# Substitutions in a helical minibinder against a Candidatus Thermoplasmatota endonuclease

Target endonuclease: MKGTYLIVMKLHKDMSIKVGKHDMIGFMKGYYAYVGSALNGLEQRIQRHCRTDKKMHWHIDYLLMYAWVVEIFYKQNTRREECNIARIFERTFVSIPGFGCSDCSCRSHLFHGSLKKISQLASDLRMKTYLA

Starting 65-residue binder: MSDMTPEEFAEEIVRQLREMPPEEREEEIENANRELSEKFRNEPAERIRSANRRGLEILDELEEQ

Co-folded model of the target and the binder:
Amino acid sequence: MKGTYLIVMKLHKDMSIKVGKHDMIGFMKGYYAYVGSALNGLEQRIQRHCRTDKKMHWHIDYLLMYAWVVEIFYKQNTRREECNIARIFERTFVSIPGFGCSDCSCRSHLFHGSLKKISQLASDLRMKTYLA
Amino acid sequence: MSDMTPEEFAEEIVRQLREMPPEEREEEIENANRELSEKFRNEPAERIRSANRRGLEILDELEEQ
Repeated sequence: MKGTYLIVMKLHKDMSIKVGKHDMIGFMKGYYAYVGSALNGLEQRIQRHCRTDKKMHWHIDYLLMYAWVVEIFYKQNTRREECNIARIFERTFVSIPGFGCSDCSCRSHLFHGSLKKISQLASDLRMKTYLA
Repeated sequence: MSDMTPEEFAEEIVRQLREMPPEEREEEIENANRELSEKFRNEPAERIRSANRRGLEILDELEEQ
């Protein structure tokens, strides 16, 4: 299965987190939405992000050490939807510059905002709740 | 798994947090995240997410007091 996913998580306090090898990034308390995609194995990719026993690989892996995953949305494949969805989120939400987008022209794939507004935009984009 | 559901575990943790000094709560919240994930790793992950939502809602209300 190929598609785009949105991982919604919460940080319970303000924190500075080292993301990758060199960057300390300041995160405010609250909800975050991360936009990602999988060319194959969408369910496997989502389930990997939900595990705690994994090798650190993506920027989100560092945030997930501290954040509580509260909701996951997904949309089965249309080409290049990840960056399109990220740009739509950028119009509405504060973004974390450079997060998760080193290989694309998007400004960010991580957004900070309320759970209600994040969920509403996911619904407007016709994303489904991942129930597994 | 004979003891509690993930939701019951989250509610019990929040109940305990209400009774401890505020300065001790942050570490216990972090411990709870790890404990919930490990204790219930064989449960469907959506059930863990549901428990997280429940616990965080109660915790947010507590911090508003």

The site centred on the target strand running from W68 to I72, flanked by K10, H12, K13 and the C-terminal residues Y130 to A132. Binder helices 2 and 3 met over target W68, while binder R49, N52 and R53 hydrogen-bonded to the target backbone. All structures and binding outcomes were computed, not measured. Each variant was built on the best design so far, termed the reference.

## E26→D + N33→Y + A45→V

Binder E26 formed a salt bridge with target K13, N33 lay against target W68, and A45 touched target C50. The variant was predicted to bind more tightly and became the reference.

D26 kept the salt bridge. Y33 spread across target M65 to W68 and hydrogen-bonded to the backbone of L64 and A67, while V45 also reached target Q47, Y130 and A132. The broader coverage probably helped, although no substitution was isolated.

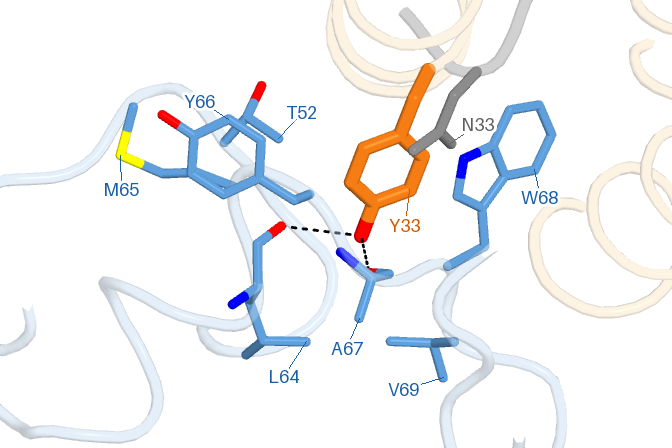
Binder N33→Y, with the old side chain gray, the new one orange, and target residues, including L64 to W68, blue. Here and below, any dashes link polar atoms that lie close in one sampled model; a bond that most other predictions lack is treated as absent in the text.

## E46→S

Binder E46 rested against target L131 and shared a backbone hydrogen bond with A132. Relative to the reference, serine raised the predicted affinity and was carried forward.

S46 kept the backbone bond but gave up the packing. A small, neutral side chain may have fitted better beside the end of the target chain.

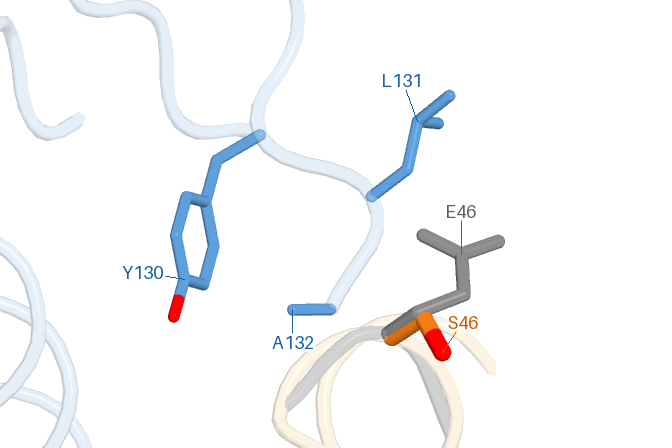
Binder E46→S beside target Y130, L131 and A132.

## E30→K

Binder E30 by now lay against target Y66. With lysine introduced, the prediction was impaired binding, and glutamate stayed.

K30 contacted target M65 and Y66, while binder Y33 lost its packing against both and its hydrogen bond to target L64. The long, positive side chain seemed to compete with the tyrosine for this surface.

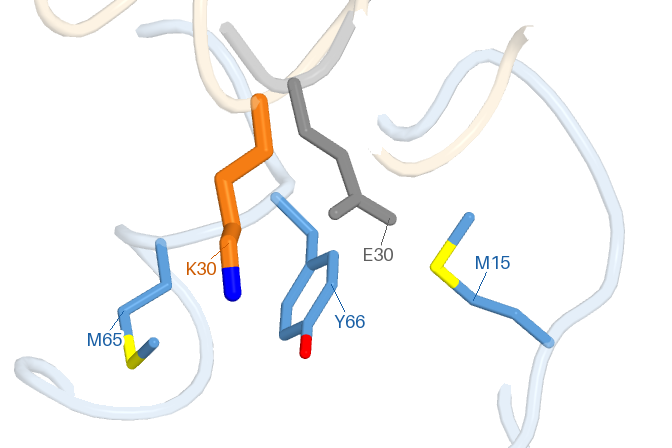
Binder E30→K with target M15, M65 and Y66.

## E30→D + L36→I

Binder E30 touched target Y66, whereas L36 had no persistent partner on the target. The variant was modelled as a much tighter binder and became the reference.

D30 only grazed target H12, K13 and Y66. I36 settled against target W68, and binder Y33 gained packing with target L64. The shorter acid may have left the tyrosine more room while isoleucine added nonpolar contact, but their contributions could not be separated.

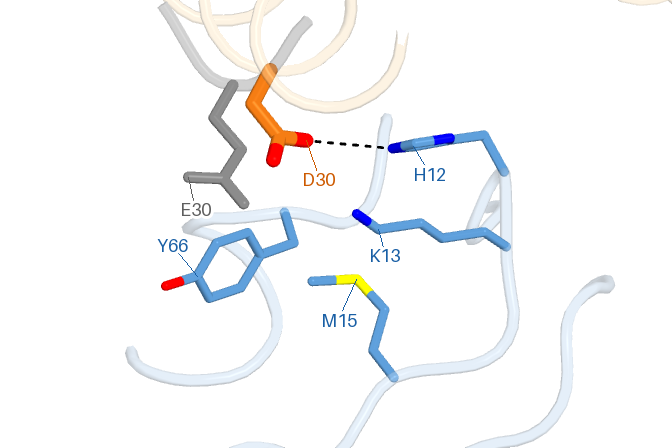
Binder E30→D with target H12, K13, M15 and Y66.

## N31→R

Binder N31, in helix 2, made no lasting contact with the target. Arginine neither raised nor lowered the predicted affinity appreciably and was not kept.

R31 also stayed clear of the target, which probably explained why its size and charge mattered little.

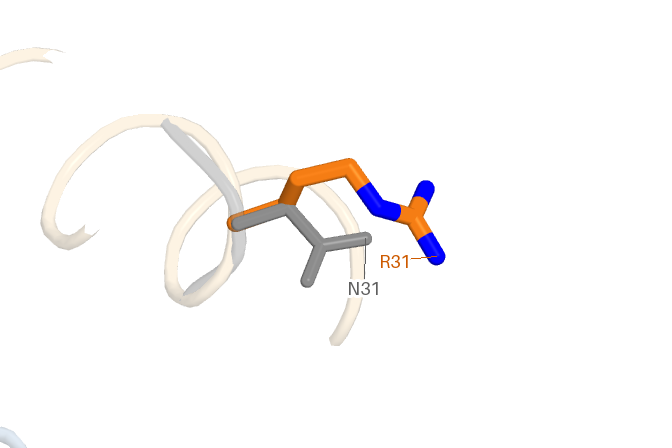
Binder N31→R, with no target residue near enough to draw.

## R49→H

Binder R49 lay along target V70 and E71, forming a salt bridge with E71 and a hydrogen bond to the Y130 backbone. With histidine introduced, computed binding was essentially unchanged, and arginine stayed.

H49 lost both polar links and rested on target V69, V70 and I72. Other contacts shifted, with binder A32 reaching target W68 and binder E38 bonding to target T52. Such gains may have offset the losses.

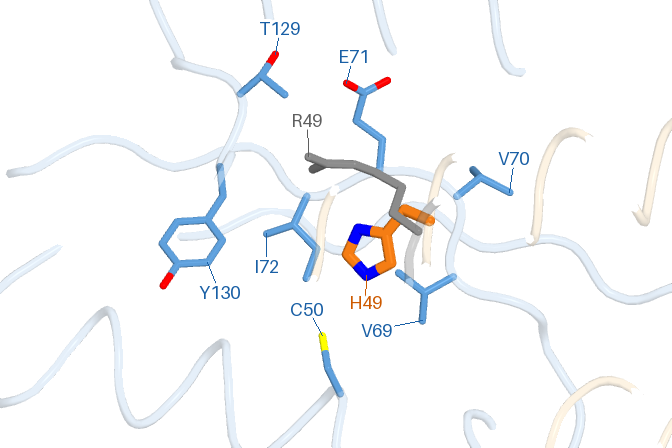
Binder R49→H beside target V69 to I72 and Y130.

## D26→E + Y33→G + K39→M + S46→E

Binder D26 paired with target K13, Y33 covered target L64 to W68, K39 had no regular target contact, and S46 bonded to target A132. Binding was predicted to be looser, and the variant was dropped.

E26 and E46 preserved the salt bridge and backbone bond, and M39 stayed off the target, but G33 merely brushed target W68. Loss of the aromatic ring was a plausible cause, although the favorable E46→S substitution had also been reversed.

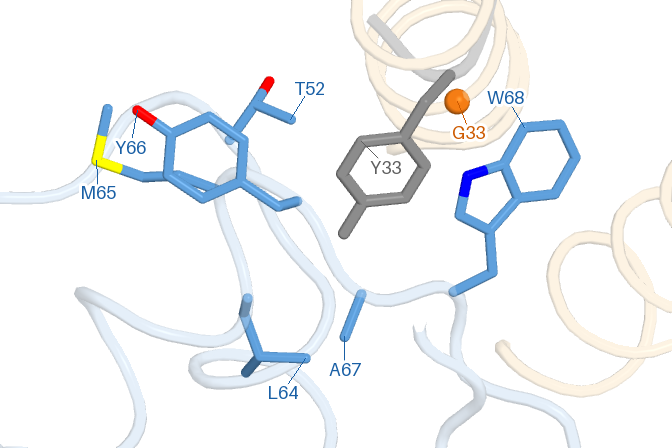
Binder Y33→G with target T52 and L64 to W68.

## V45→Y + R49→N + N52→I + E63→Y

Binder V45 sat among target Q47, C50 and Y130, and N52 touched target W68 and bonded to the V69 backbone. Binder R49 and E63 formed salt bridges with target E71 and K29, respectively. Predicted affinity was greatly lowered, and the reference stood.

The binder could not be placed reliably, so its new contacts were unknown. Crowding at position 45 or loss of the N52 amide were possible causes.

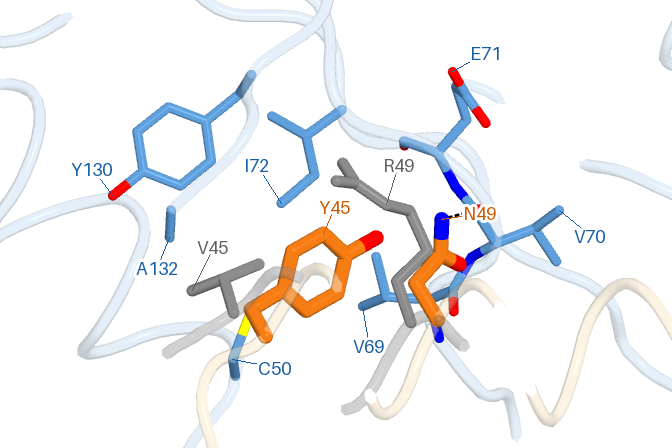
Binder V45→Y and R49→N with target C50, V69 to I72, Y130 and A132.

## I36→W + N42→D + V45→N + N52→W

Binder I36 and N52 both touched target W68, N42 hydrogen-bonded to target R51, and V45 contacted target Q47, C50 and Y130. With these substitutions introduced, the prediction was severe impairment, and none was kept.

No dependable bound arrangement emerged. Two tryptophans may have overfilled the space around target W68, though the other substitutions could also have contributed.

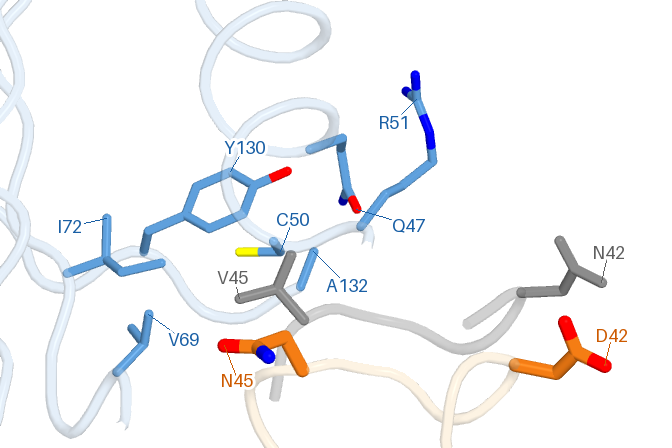
Binder V45→N and N42→D with target residues including Q47, C50, R51 and Y130.

## M4→L + I29→V + S37→Q + I58→T

Binder I29 lay against target H12 and W68, and S37 against target T52, while M4 and I58 were outside the interface. The variant was expected to bind more tightly and became the reference.

V29 and Q37 kept the same partners, and L4 and T58 acquired none. Binder D26 gained contact with target H12, while binder L59 lost target W68. These small shifts did not clearly explain the gain.

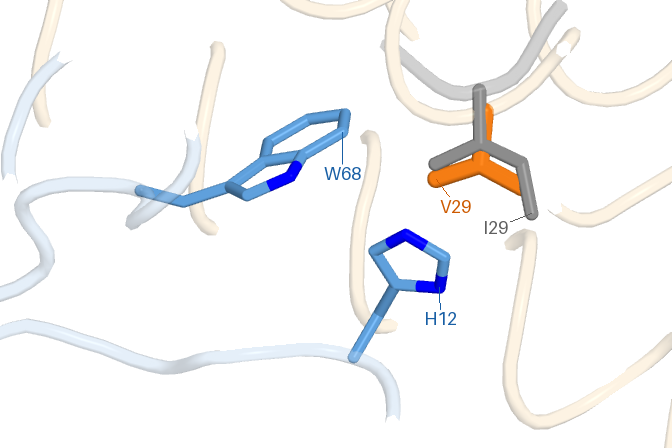
Binder I29→V beside target H12 and W68.

## D30→R + L59→Y

In this reference, binder D30 hydrogen-bonded to target H12 and formed a salt bridge with K13, while binder L59 scarcely reached target H12. The pair sharply lowered the predicted affinity and was discarded.

Y59 rested on target H12. R30 moved onto target M65 and Y66, and binder Y33 lost its hold on target L64 and M65. The resemblance to E30→K suggested that a long cation here disturbed the tyrosine, although a cost from Y59 could not be excluded.

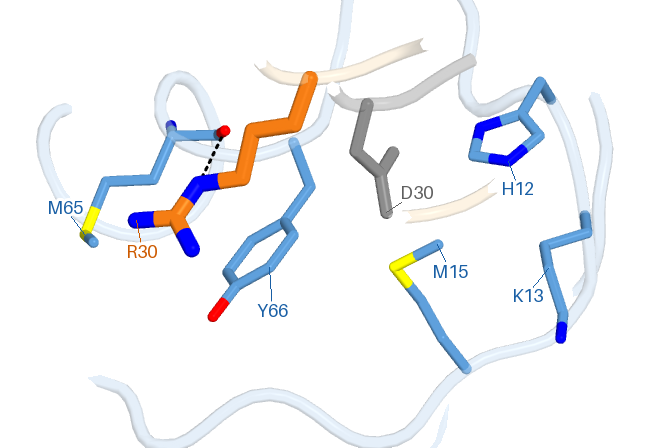
Binder D30→R with target H12, K13, M15, M65 and Y66.

## F40→R

Binder F40, in helix 2, had no sustained contact with the target. With arginine introduced, modelled binding was severely impaired, and phenylalanine stayed.

The binder's placement became uncertain, and target contacts offered no explanation. F40 may have supported the binder's own hydrophobic core, where a charge would be poorly tolerated.

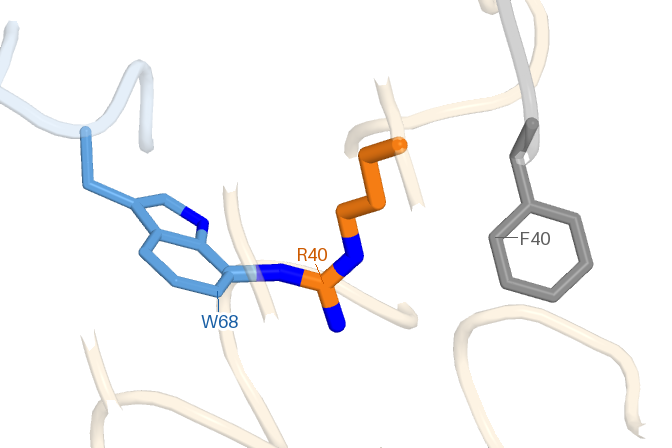
Binder F40→R with target W68.

## F9→Y + M20→L + K39→Y

Binder F9, M20 and K39 all lay outside the interface. Predicted binding was on par with the reference, which was retained.

None of the new side chains engaged the target. Binder V29 lost contact with target W68, at no evident net cost.

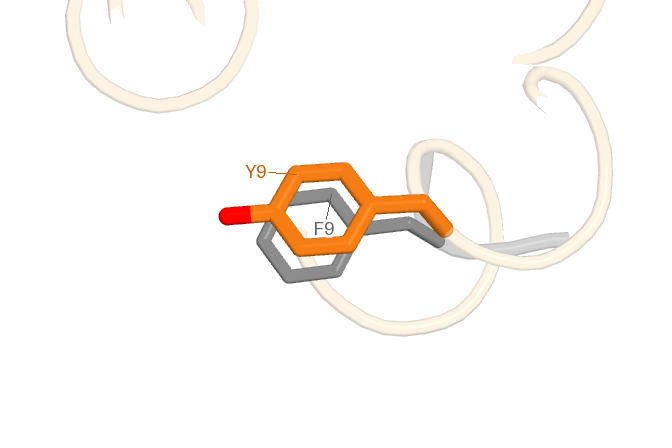
Binder F9→Y, with no target residue within drawing range.

## L62→I

Binder L62, late in helix 3, had no consistent target partner. Isoleucine left the computed affinity about where it was and was not adopted.

I62 likewise stayed off the target, and so similar a side chain probably disturbed little.

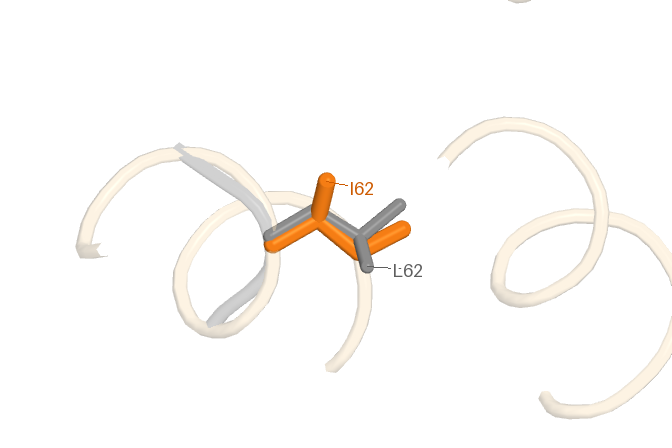
Binder L62→I, with no target residue close enough to show.

## F9→Y

Binder F9, in helix 1 and without a stable target contact, was next substituted alone. The prediction was essentially no change in binding, and phenylalanine stayed.

Y9 again found no target partner, suggesting that its hydroxyl was tolerated but added nothing.

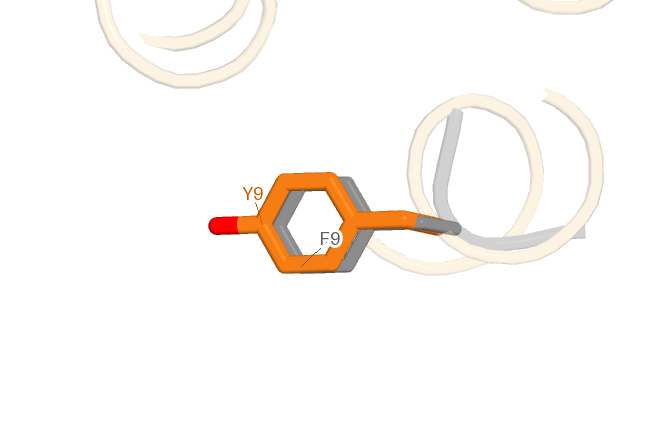
Binder F9→Y alone, with no target residue near enough to draw.

## D3→N + F40→R + E64→A

Binder D3, F40 and E64 made no persistent target contacts. The variant was predicted to bind far more loosely and was set aside.

Its position on the target was unresolved. Since F40→R alone had behaved similarly, that substitution was probably sufficient to explain the loss.

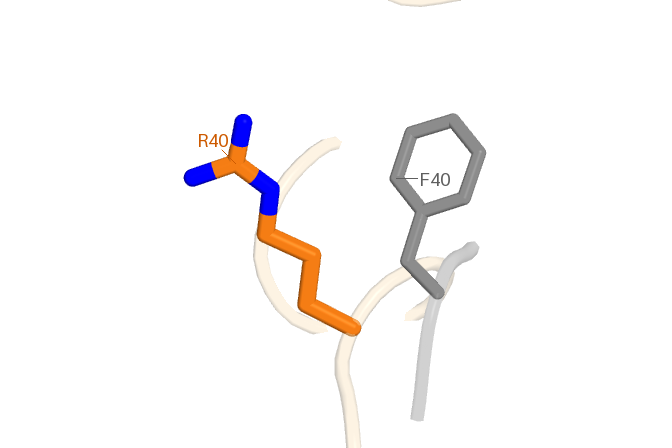
Binder F40→R, with the variant laid onto the earlier design's pose and no target residue near enough to draw.

## Final design and interface preferences

The best design carried M4→L + E26→D + I29→V + E30→D + N33→Y + L36→I + S37→Q + A45→V + E46→S + I58→T. It was predicted to bind far better than the starting binder, through a confidently modelled interface.

Final binder: MSDLTPEEFAEEIVRQLREMPPEERDEEVDNAYREIQEKFRNEPVSRIRSANRRGLETLDELEEQ

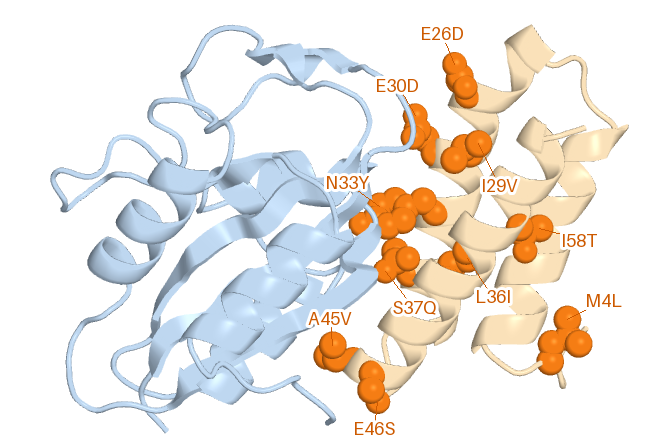
The final complex, with the target pale blue, the binder pale orange, and side chains that differ from the start as orange spheres.

The predictions favored a binder that surrounded target W68 with aliphatic side chains at positions 29, 36 and 56 and a tyrosine at 33, whose ring and hydroxyl suited the surface and backbone of target L64 to A67. Beside target H12 and K13, the preferred design carried short acids at binder positions 26 and 30. At the target's C-terminus, it placed a compact hydrophobe at 45 and a small, neutral residue at 46. Of the gains, only E46→S was isolated.

Polar contacts completed the interface: binder N52 and R53 bonded to the target strand's backbone, binder R49 and R53 paired with target E71, binder D60 paired with target K10, and binder Q37 and E38 met target T52. Position 49 also tolerated histidine.

The predictions disfavored long cations at binder position 30 and arginine in place of F40, despite that residue's lack of target contact. They also disfavored combinations that removed the ring at 33 or replaced V45 and N52 together.